# Side-chain chemistry at a nanobody–cupin interface

The target was a bacterial cupin domain-containing protein, possibly a single domain of a longer chain. Its binding site comprised a short β-strand and neighbouring loops, with a mixture of basic and hydrophobic side chains.

Target sequence: MTLGRTIIRPGKRSPRHRHNTCEEVLYVLRGRVRHSVGEESVVLESGDTLTITAGVFHNAANIGHEDADVIVAYSTGQRDFELEQP

Starting nanobody: QVQLQESGGGLVQAGGSLRLSCAASGSIFNIYLMGWYRQAPGKEREFVAGIIFGDIPLYADSVKGRFTISRDNAKNTVYLQMNSLKPEDTAVYYCAVDLHDDFWTDNGFSTDLDYWGQGTQVTVSS

Structure prediction before any mutation:
């Protein structure tokens, strides 16, 4: 299991990517993000969670005015990483 | 707060090899990206290679297959092994650290990173 923290500055985003070998769960500590999951998206704020199953492309866009501070957990200790557009 | 110390630059003939290293010191925890950018005279700084959280290497297309990035986590040090060097690789190489997961945009890799080294010159003669 891996626990991490990702920080995204206002108006910025993480790249679209997927993990084929693990699930991901995230918890928003602070900020407001539009998180893509496959062909859909959801707006998350402080206290919200999202589960992303293995193989699904996703990313987070900070649509707020402060840093988006997100706790992430992966169901593996050695996650794979595949960009949607290399 | 965070200091980056680069070494390993120099002059080499085309086809040769160099190994760059960068050690991070200070209050570094939560590093997301640690890696290398370069800037040739008259050009913008561009991404070369990096390691993101979870020891996942990334490479610019222009260096894939020739450059290898590695990390010694115990020393907070990254290494760039540069093989089959070309005159086009001539540039100042900068170690860079970012604490954020936003260094990549639709149009490529960001240059708005948190910490930069002083740079080391790599010159490849024909």
């Amino acid at each position: 299991m891996t626990l991490g923290r990702t920080i995204i500055r206002p108006g910025k985003r993480s790249p679209r990517h997927r993990h084929n070998t693990c699930e991901e769960v995230l918890y928003v500590l602070r900020g407001r993000v539009r998180h893509s999951v496959g062909e859909e998206s959801v707006v998350l704020e402080s206290g919200d969670t999202l589960t992303i199953t293995a193989g699904v492309f996703h990313n987070a866009a900070n649509i707020g005015h402060e840093d988006a501070d997100v706790i992430v957990a992966y169901s593996t200790g050695q996650r794979d990483f595949e960009l949607e557009q290399p | 707060q965070v200091q980056l110390q680069e070494s390993g630059g120099g002059l080499v003939q085309a086809g040769g090899s160099l190994r760059l290293s960068c050690a991070a010191s200070g209050s570094i925890f939560n590093i997301y990206l640690m890696g290398w950018y370069r800037q040739a005279p008259g050009k913008e700084r561009e991404f070369v290679a990096g390691i993101i959280f979870g020891d996942i290497p990334l490479y610019a297309d222009s260096v894939k297959g020739r450059f290898t990035i590695s990390r010694d986590n115990a020393k907070n040090t990254v290494y760039l092994q540069m093989n089959s060097l070309k005159p086009e690789d001539t540039a100042v190489y900068y170690c860079a650290v970012d604490l954020h997961d936003d260094f990549w945009t639709d149009n490529g890799f960001s240059t708005d990173l948190d910490y930069w080294g002083q740079g080391t010159q790599v010159t490849v003669s024909s």

All structures and binding outcomes were computed, and none was measured. Residues were numbered sequentially along each chain, without an antibody numbering scheme. Every swap was made in the nanobody, and each variant was built from and compared with the reference, the best design up to that point.

## The edges of the site and the contact with R9

Y32K/T105D raised computed binding and became the reference. In CDR1, Y32 had only grazed target T6 and R79, whereas K32 hydrogen-bonded to the backbone of target R5. In CDR3, D105 settled against target R13, which the threonine had scarcely reached. Binder F53 also moved from target T2 and G4 toward F81, giving up a hydrogen bond to R79. The lysine's reach and the acid's complementary charge were both plausible benefits, but could not be separated.

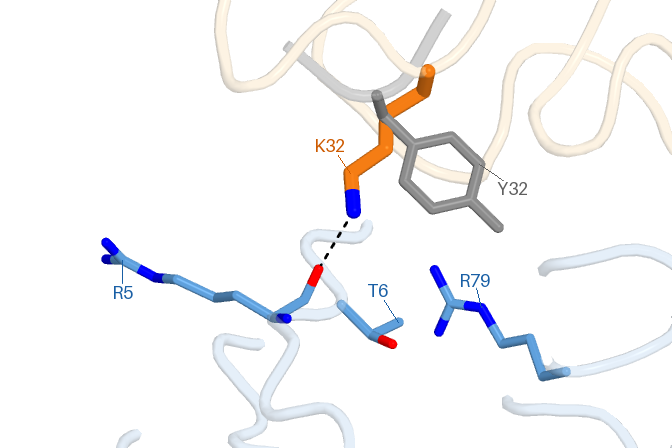
Y32K beside target R5, T6 and R79, with the old side chain gray, the new one orange and target residues blue. Dashes in these pictures mark polar contacts in a single prediction; the discussion ignores those that don't recur across predictions.

I52G/L113H was predicted to be severely damaging. Binder I52 had rested on target F81, and L113 had brushed target R9; the variant could not be placed reliably on the target. Glycine removes hydrophobic bulk and loosens the backbone, which may have unsettled CDR2, although the histidine could also have been responsible.

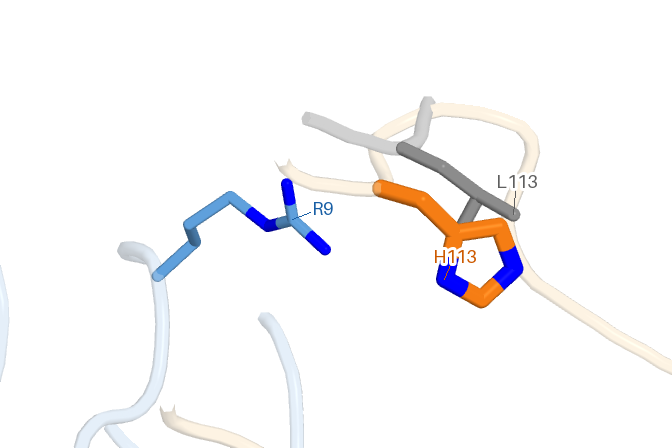
L113H near target R9, with the variant laid onto the earlier design's pose.

With D98Y, computed binding fell sharply. The tyrosine lay against target R9 and hydrogen-bonded to it, but the aspartate's salt bridge was gone. Binder D114 lost its own bridge to R9, and D102 drew away from target I8 and R9. A new bridge from binder D112 did not compensate, suggesting that the bulky neutral ring had disrupted a well-fitted cluster of acids.

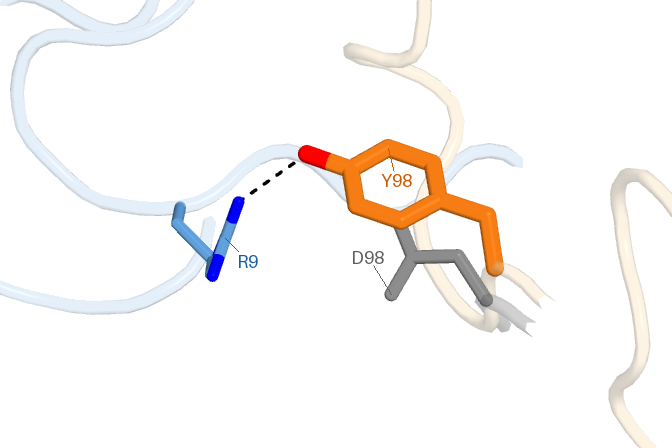
D98Y beside target R9.

## CDR2 and the surface around F81

F53W was predicted to stabilize the complex and was carried forward. The phenylalanine had touched target R79 and F81; the tryptophan kept the F81 contact, while binder D106 gained a hydrogen bond to the backbone of target R16. The larger ring may have covered this hydrophobic surface better, though the contacts alone did not establish that.

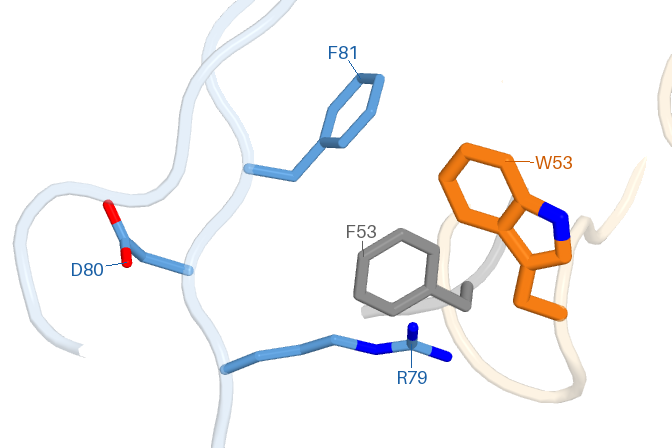
F53W with target R79, D80 and F81.

Predicted binding was greatly reduced by W53R/D106Y. R53 exchanged the aromatic contact with target F81 for a positive charge close to target R79. Y106 lost the hydrogen bond to the R16 backbone and found no lasting partner. Charge repulsion and the missing contacts could each have contributed.

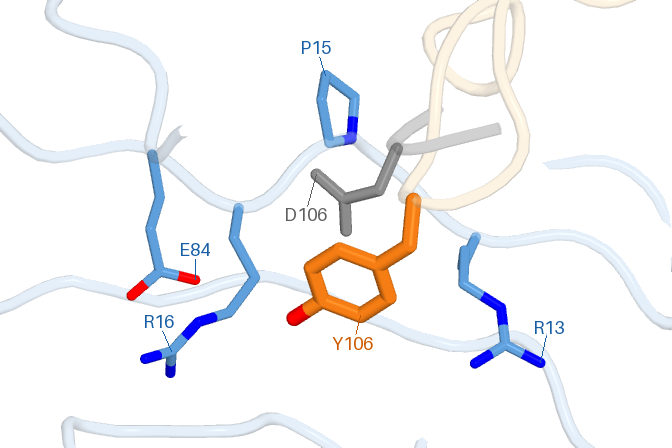
D106Y with target R13, P15, R16 and E84.

W53I lowered computed binding. Isoleucine no longer engaged target F81 and only skimmed R79, and the bond from binder D106 to target R16 disappeared. Hydrophobicity alone therefore seemed insufficient here, where a short, branched side chain lacked the reach of a flat ring.

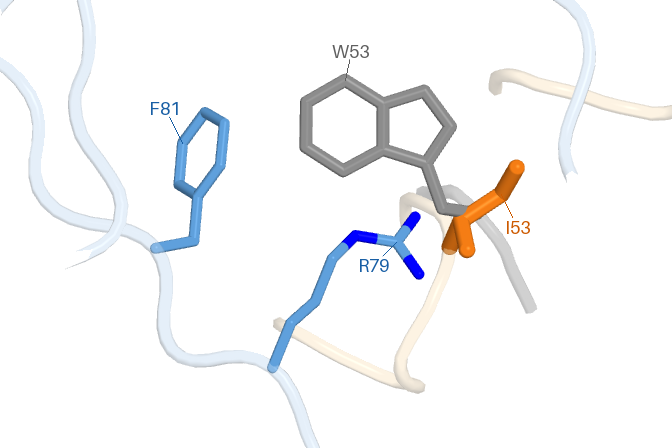
W53I near target R79 and F81.

## CDR3 beside R9 and K12

D102R was predicted to destabilize the complex severely. The aspartate had nestled among target I8, R9 and K12, forming a salt bridge with R9 and a hydrogen bond to its backbone. With arginine there, no dependable binding arrangement emerged. A long cation was probably incompatible with such close quarters between basic residues.

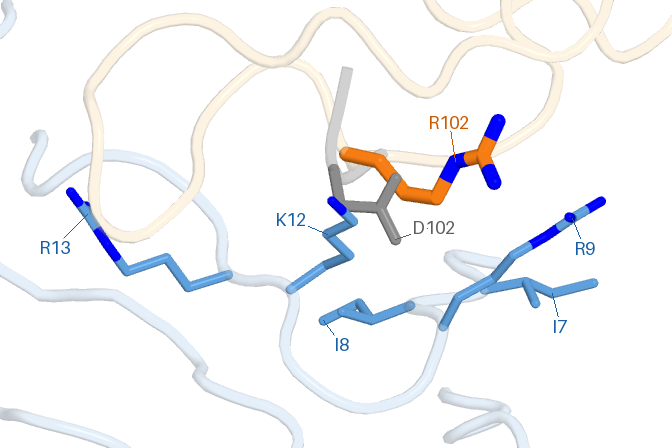
D102R with target I7, I8, R9, K12 and R13.

Computed binding also dropped steeply with H100Q. Glutamine preserved the contact with target I7 and R9 but lost the histidine's hydrogen bonds to target R9 and D67. Binder D102, D105 and D106 lost contacts too, although CDR2 gained some. The rigid imidazole, which can both donate and accept hydrogen bonds, apparently held a geometry that the flexible amide could not.

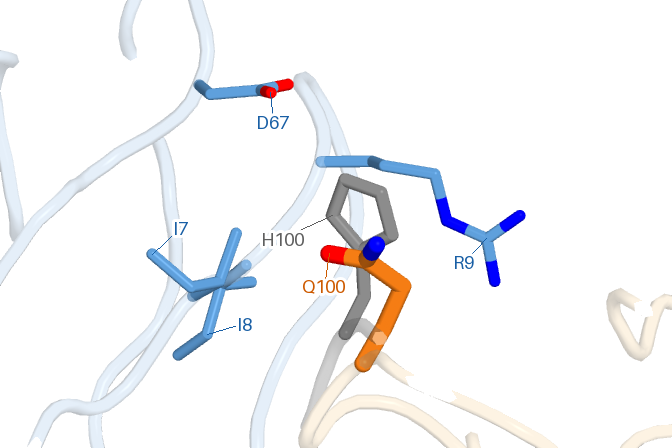
H100Q with target I7, I8, R9 and D67.

N30D/S110R was predicted to be advantageous and became the new reference. D30 came within marginal reach of target R5, where asparagine had made no persistent contact. R110 lay along target K12, which serine had only grazed, but brought positive charge near both K12 and R9. Binder D105 left target R13. Attraction to R5 or the added contact with K12 may have outweighed the repulsion, but neither swap was tested alone.

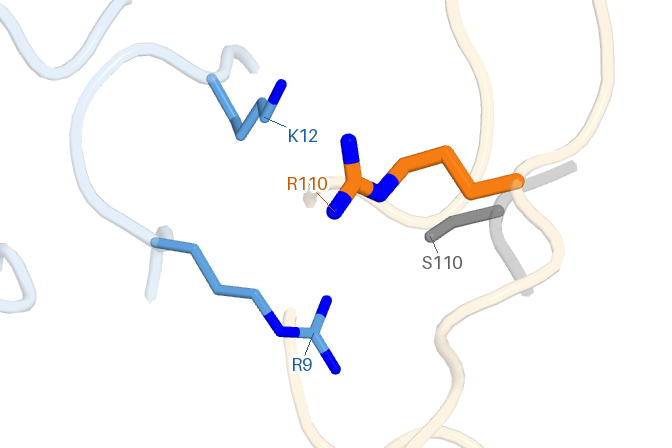
S110R beside target R9 and K12.

## The margins of the interface

W53F/L99P reduced predicted binding. In this reference, W53 spanned target P15, H17, F81 and L83; phenylalanine kept H17 and F81 and reached S14, but lost P15 and L83. P99, like leucine, made only glancing contact. The result agreed with the earlier preference for tryptophan, although proline may also have constrained CDR3.

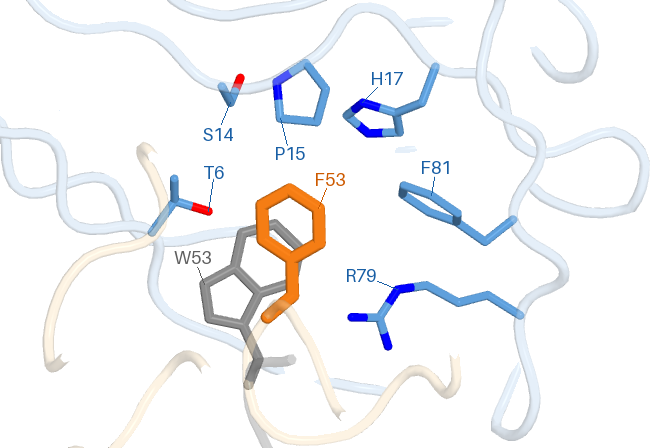
W53F with target T6, S14, P15, H17, R79 and F81, the old binder laid onto the new pose.

For L99E/F109Y, computed binding went down. Position 99 remained at the fringe of target I7, and Y109 just reached target L83, whereas phenylalanine had had no regular partner. CDR2 even gained contacts with target H19, R79 and F81, so the contacts did not explain the decline.

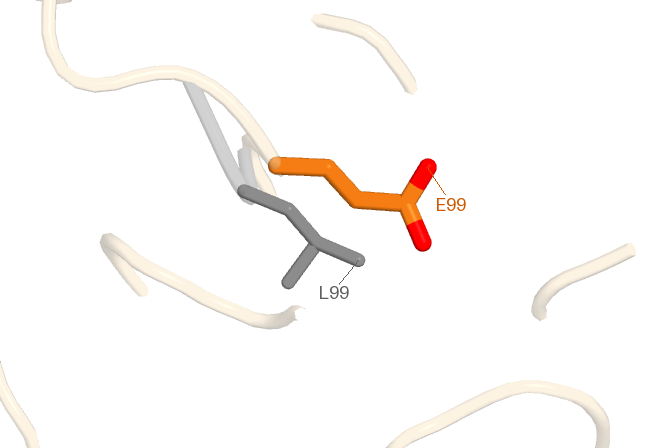
L99E, with no target residue close enough to be drawn.

F29E/N107D left predicted binding essentially unchanged, and the reference was retained. Neither position engaged the target consistently before or after. Extra negative charge seemed to offer little without a partner nearby, even against a basic site.

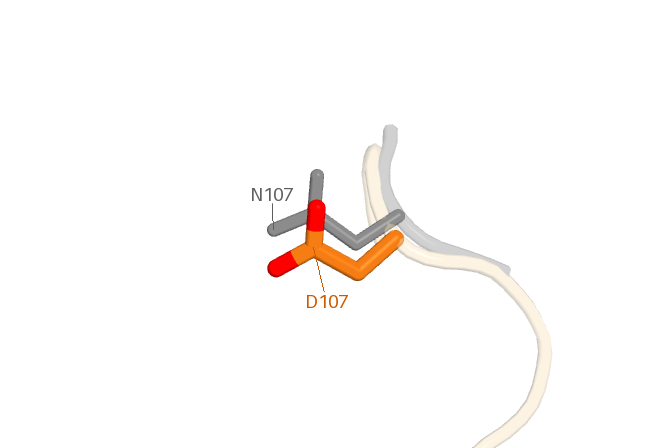
N107D, with no target residue close enough to be drawn.

F109Y/L113P was predicted to destabilize the complex. Position 109 stayed clear of the target, and P113 lost the leucine's faint contact with target R9. Binder D105 returned to target R13, but H100 lost its hydrogen bond to target D67. Proline may have distorted the base of CDR3, though the tyrosine could not be excluded as a cause.

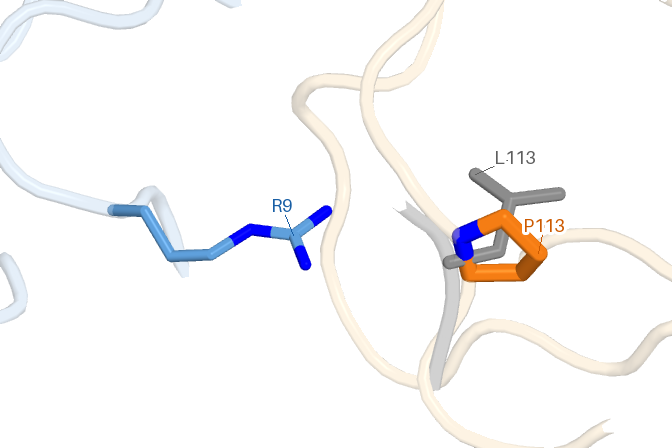
L113P near target R9.

## The T6–I7 strand and the positions flanking it

D101L/R110S caused a large fall in computed binding. Binder D101 had rested on target T6 and bonded to the I7 backbone through both its main chain and its side chain. Leucine kept the main-chain pairing and T6 contact and reached target S14, but could not supply the side-chain bond. S110 withdrew from target K12, which gained a salt bridge to binder D112, and H100 lost its bonds to target R9 and D67. Either swap might have loosened this polar network.

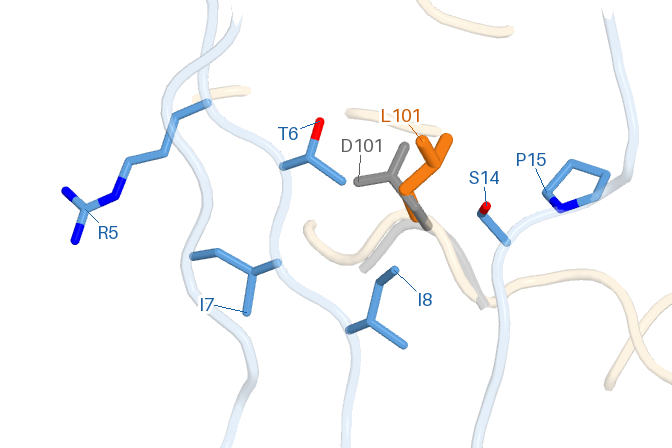
D101L with target R5, T6, I7, I8, S14 and P15.

D101W on its own was predicted to be highly damaging. Tryptophan kept the main-chain pairing and added contacts with target S14, H17 and F81. However, the side-chain bond to the I7 backbone vanished, as did the bond from binder H100 to target D67. A small hydrogen-bond acceptor evidently suited this position better than a broad hydrophobic surface.

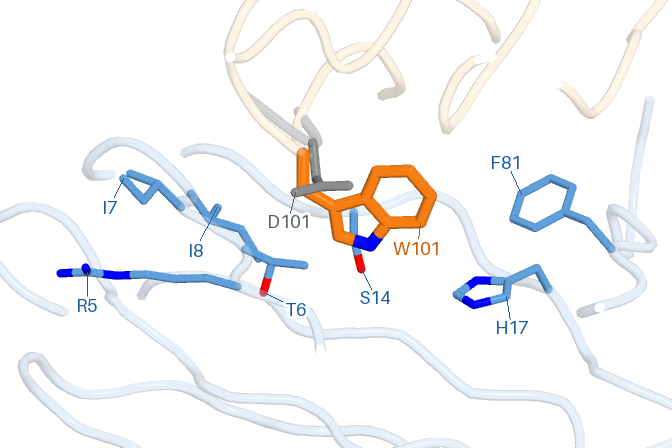
D101W with target R5, T6, I7, I8, S14, H17 and F81.

Predicted binding was reduced with L113Y/D114Y. Y113 engaged target R9 more closely than leucine had and hydrogen-bonded to it through its backbone, but Y114 abandoned the aspartate's salt bridge to R9. As at position 98, an aromatic contact seemed a poor substitute for charge pairing.

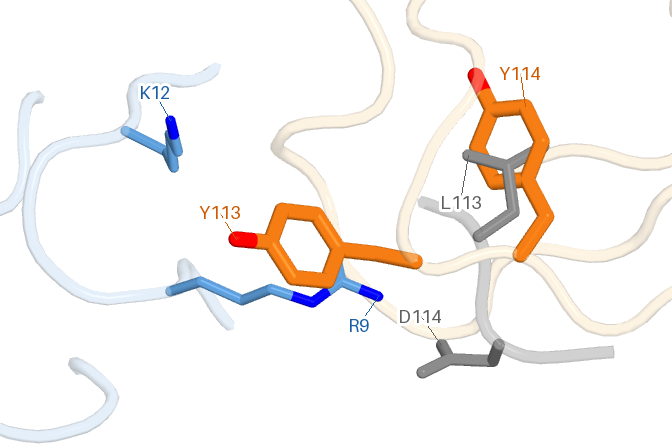
L113Y/D114Y near target R9 and K12.

I52M/L113W sent computed binding far below that of the reference. Binder I52 had leaned on target L83 and L113 had brushed target R9, yet neither replacement held a contact. The flexible methionine or the bulky tryptophan may have fitted poorly; their effects were not separable.

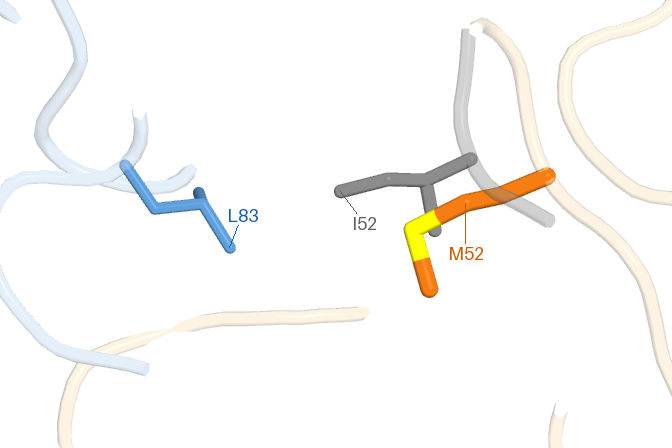
I52M near target L83.

D101W/L113P was predicted to destabilize the complex markedly. W101 touched target T6, S14 and F81 but again lacked the side-chain bond to the I7 backbone, and P113 lost touch with R9. The nanobody shifted on the target, with W53 leaving target F81 and H100 losing its bonds to R9 and D67. The tryptophan's earlier effect alone suggested that it accounted for much of the loss.

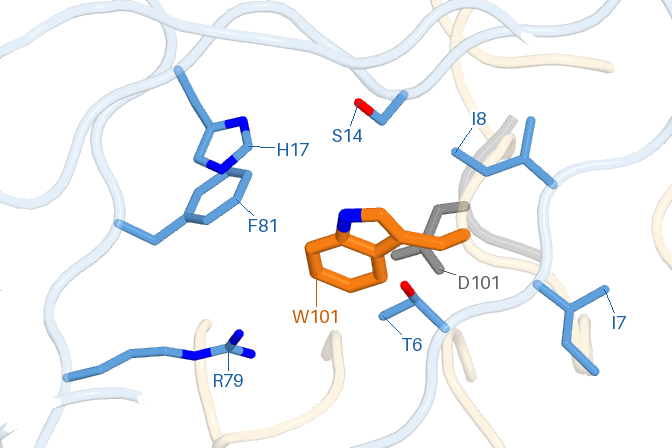
D101W with target T6, I7, I8, S14, H17, R79 and F81.

## The interface as a whole

The best design overall carried N30D/Y32K/F53W/T105D/S110R. Its predicted binding was greatly improved over the start, and its interface was modelled with confidence.

Final nanobody: QVQLQESGGGLVQAGGSLRLSCAASGSIFDIKLMGWYRQAPGKEREFVAGIIWGDIPLYADSVKGRFTISRDNAKNTVYLQMNSLKPEDTAVYYCAVDLHDDFWDDNGFRTDLDYWGQGTQVTVSS

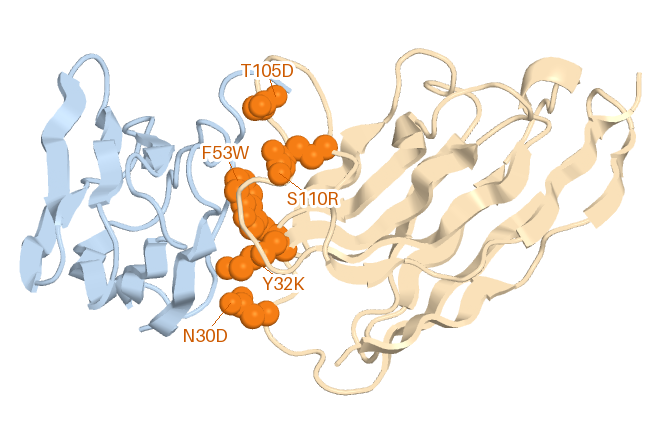
The final complex, with the target pale blue, the binder pale orange and side chains that differ from the start as orange spheres.

The predictions favored a polar CDR3 fitted closely to the target's strand and R9. Binder D98, D102 and D114 supplied salt bridges to R9, H100 linked R9 with D67, and D101 hydrogen-bonded to the I7 backbone. These positions appeared to need short acids and, at 100, histidine. Beside them, the target's P15, H17, F81 and L83 favored hydrophobic cover, with tryptophan preferred at binder position 53. Binder I52, I56, F103 and W104 completed that cover, although the last three were never varied. K32 and R110 added peripheral contacts, but each had arrived with another swap.

The predictions argued against positive charge at 102, bulky or neutral replacements for the acids on the strand and R9, and glutamine at 100 or isoleucine at 53. Changes at 52, 99, 109 and 113 also called for caution, though they were seen only in pairs. Additional contacts did not raise computed binding when they came at the expense of the central hydrogen bonds and salt bridges.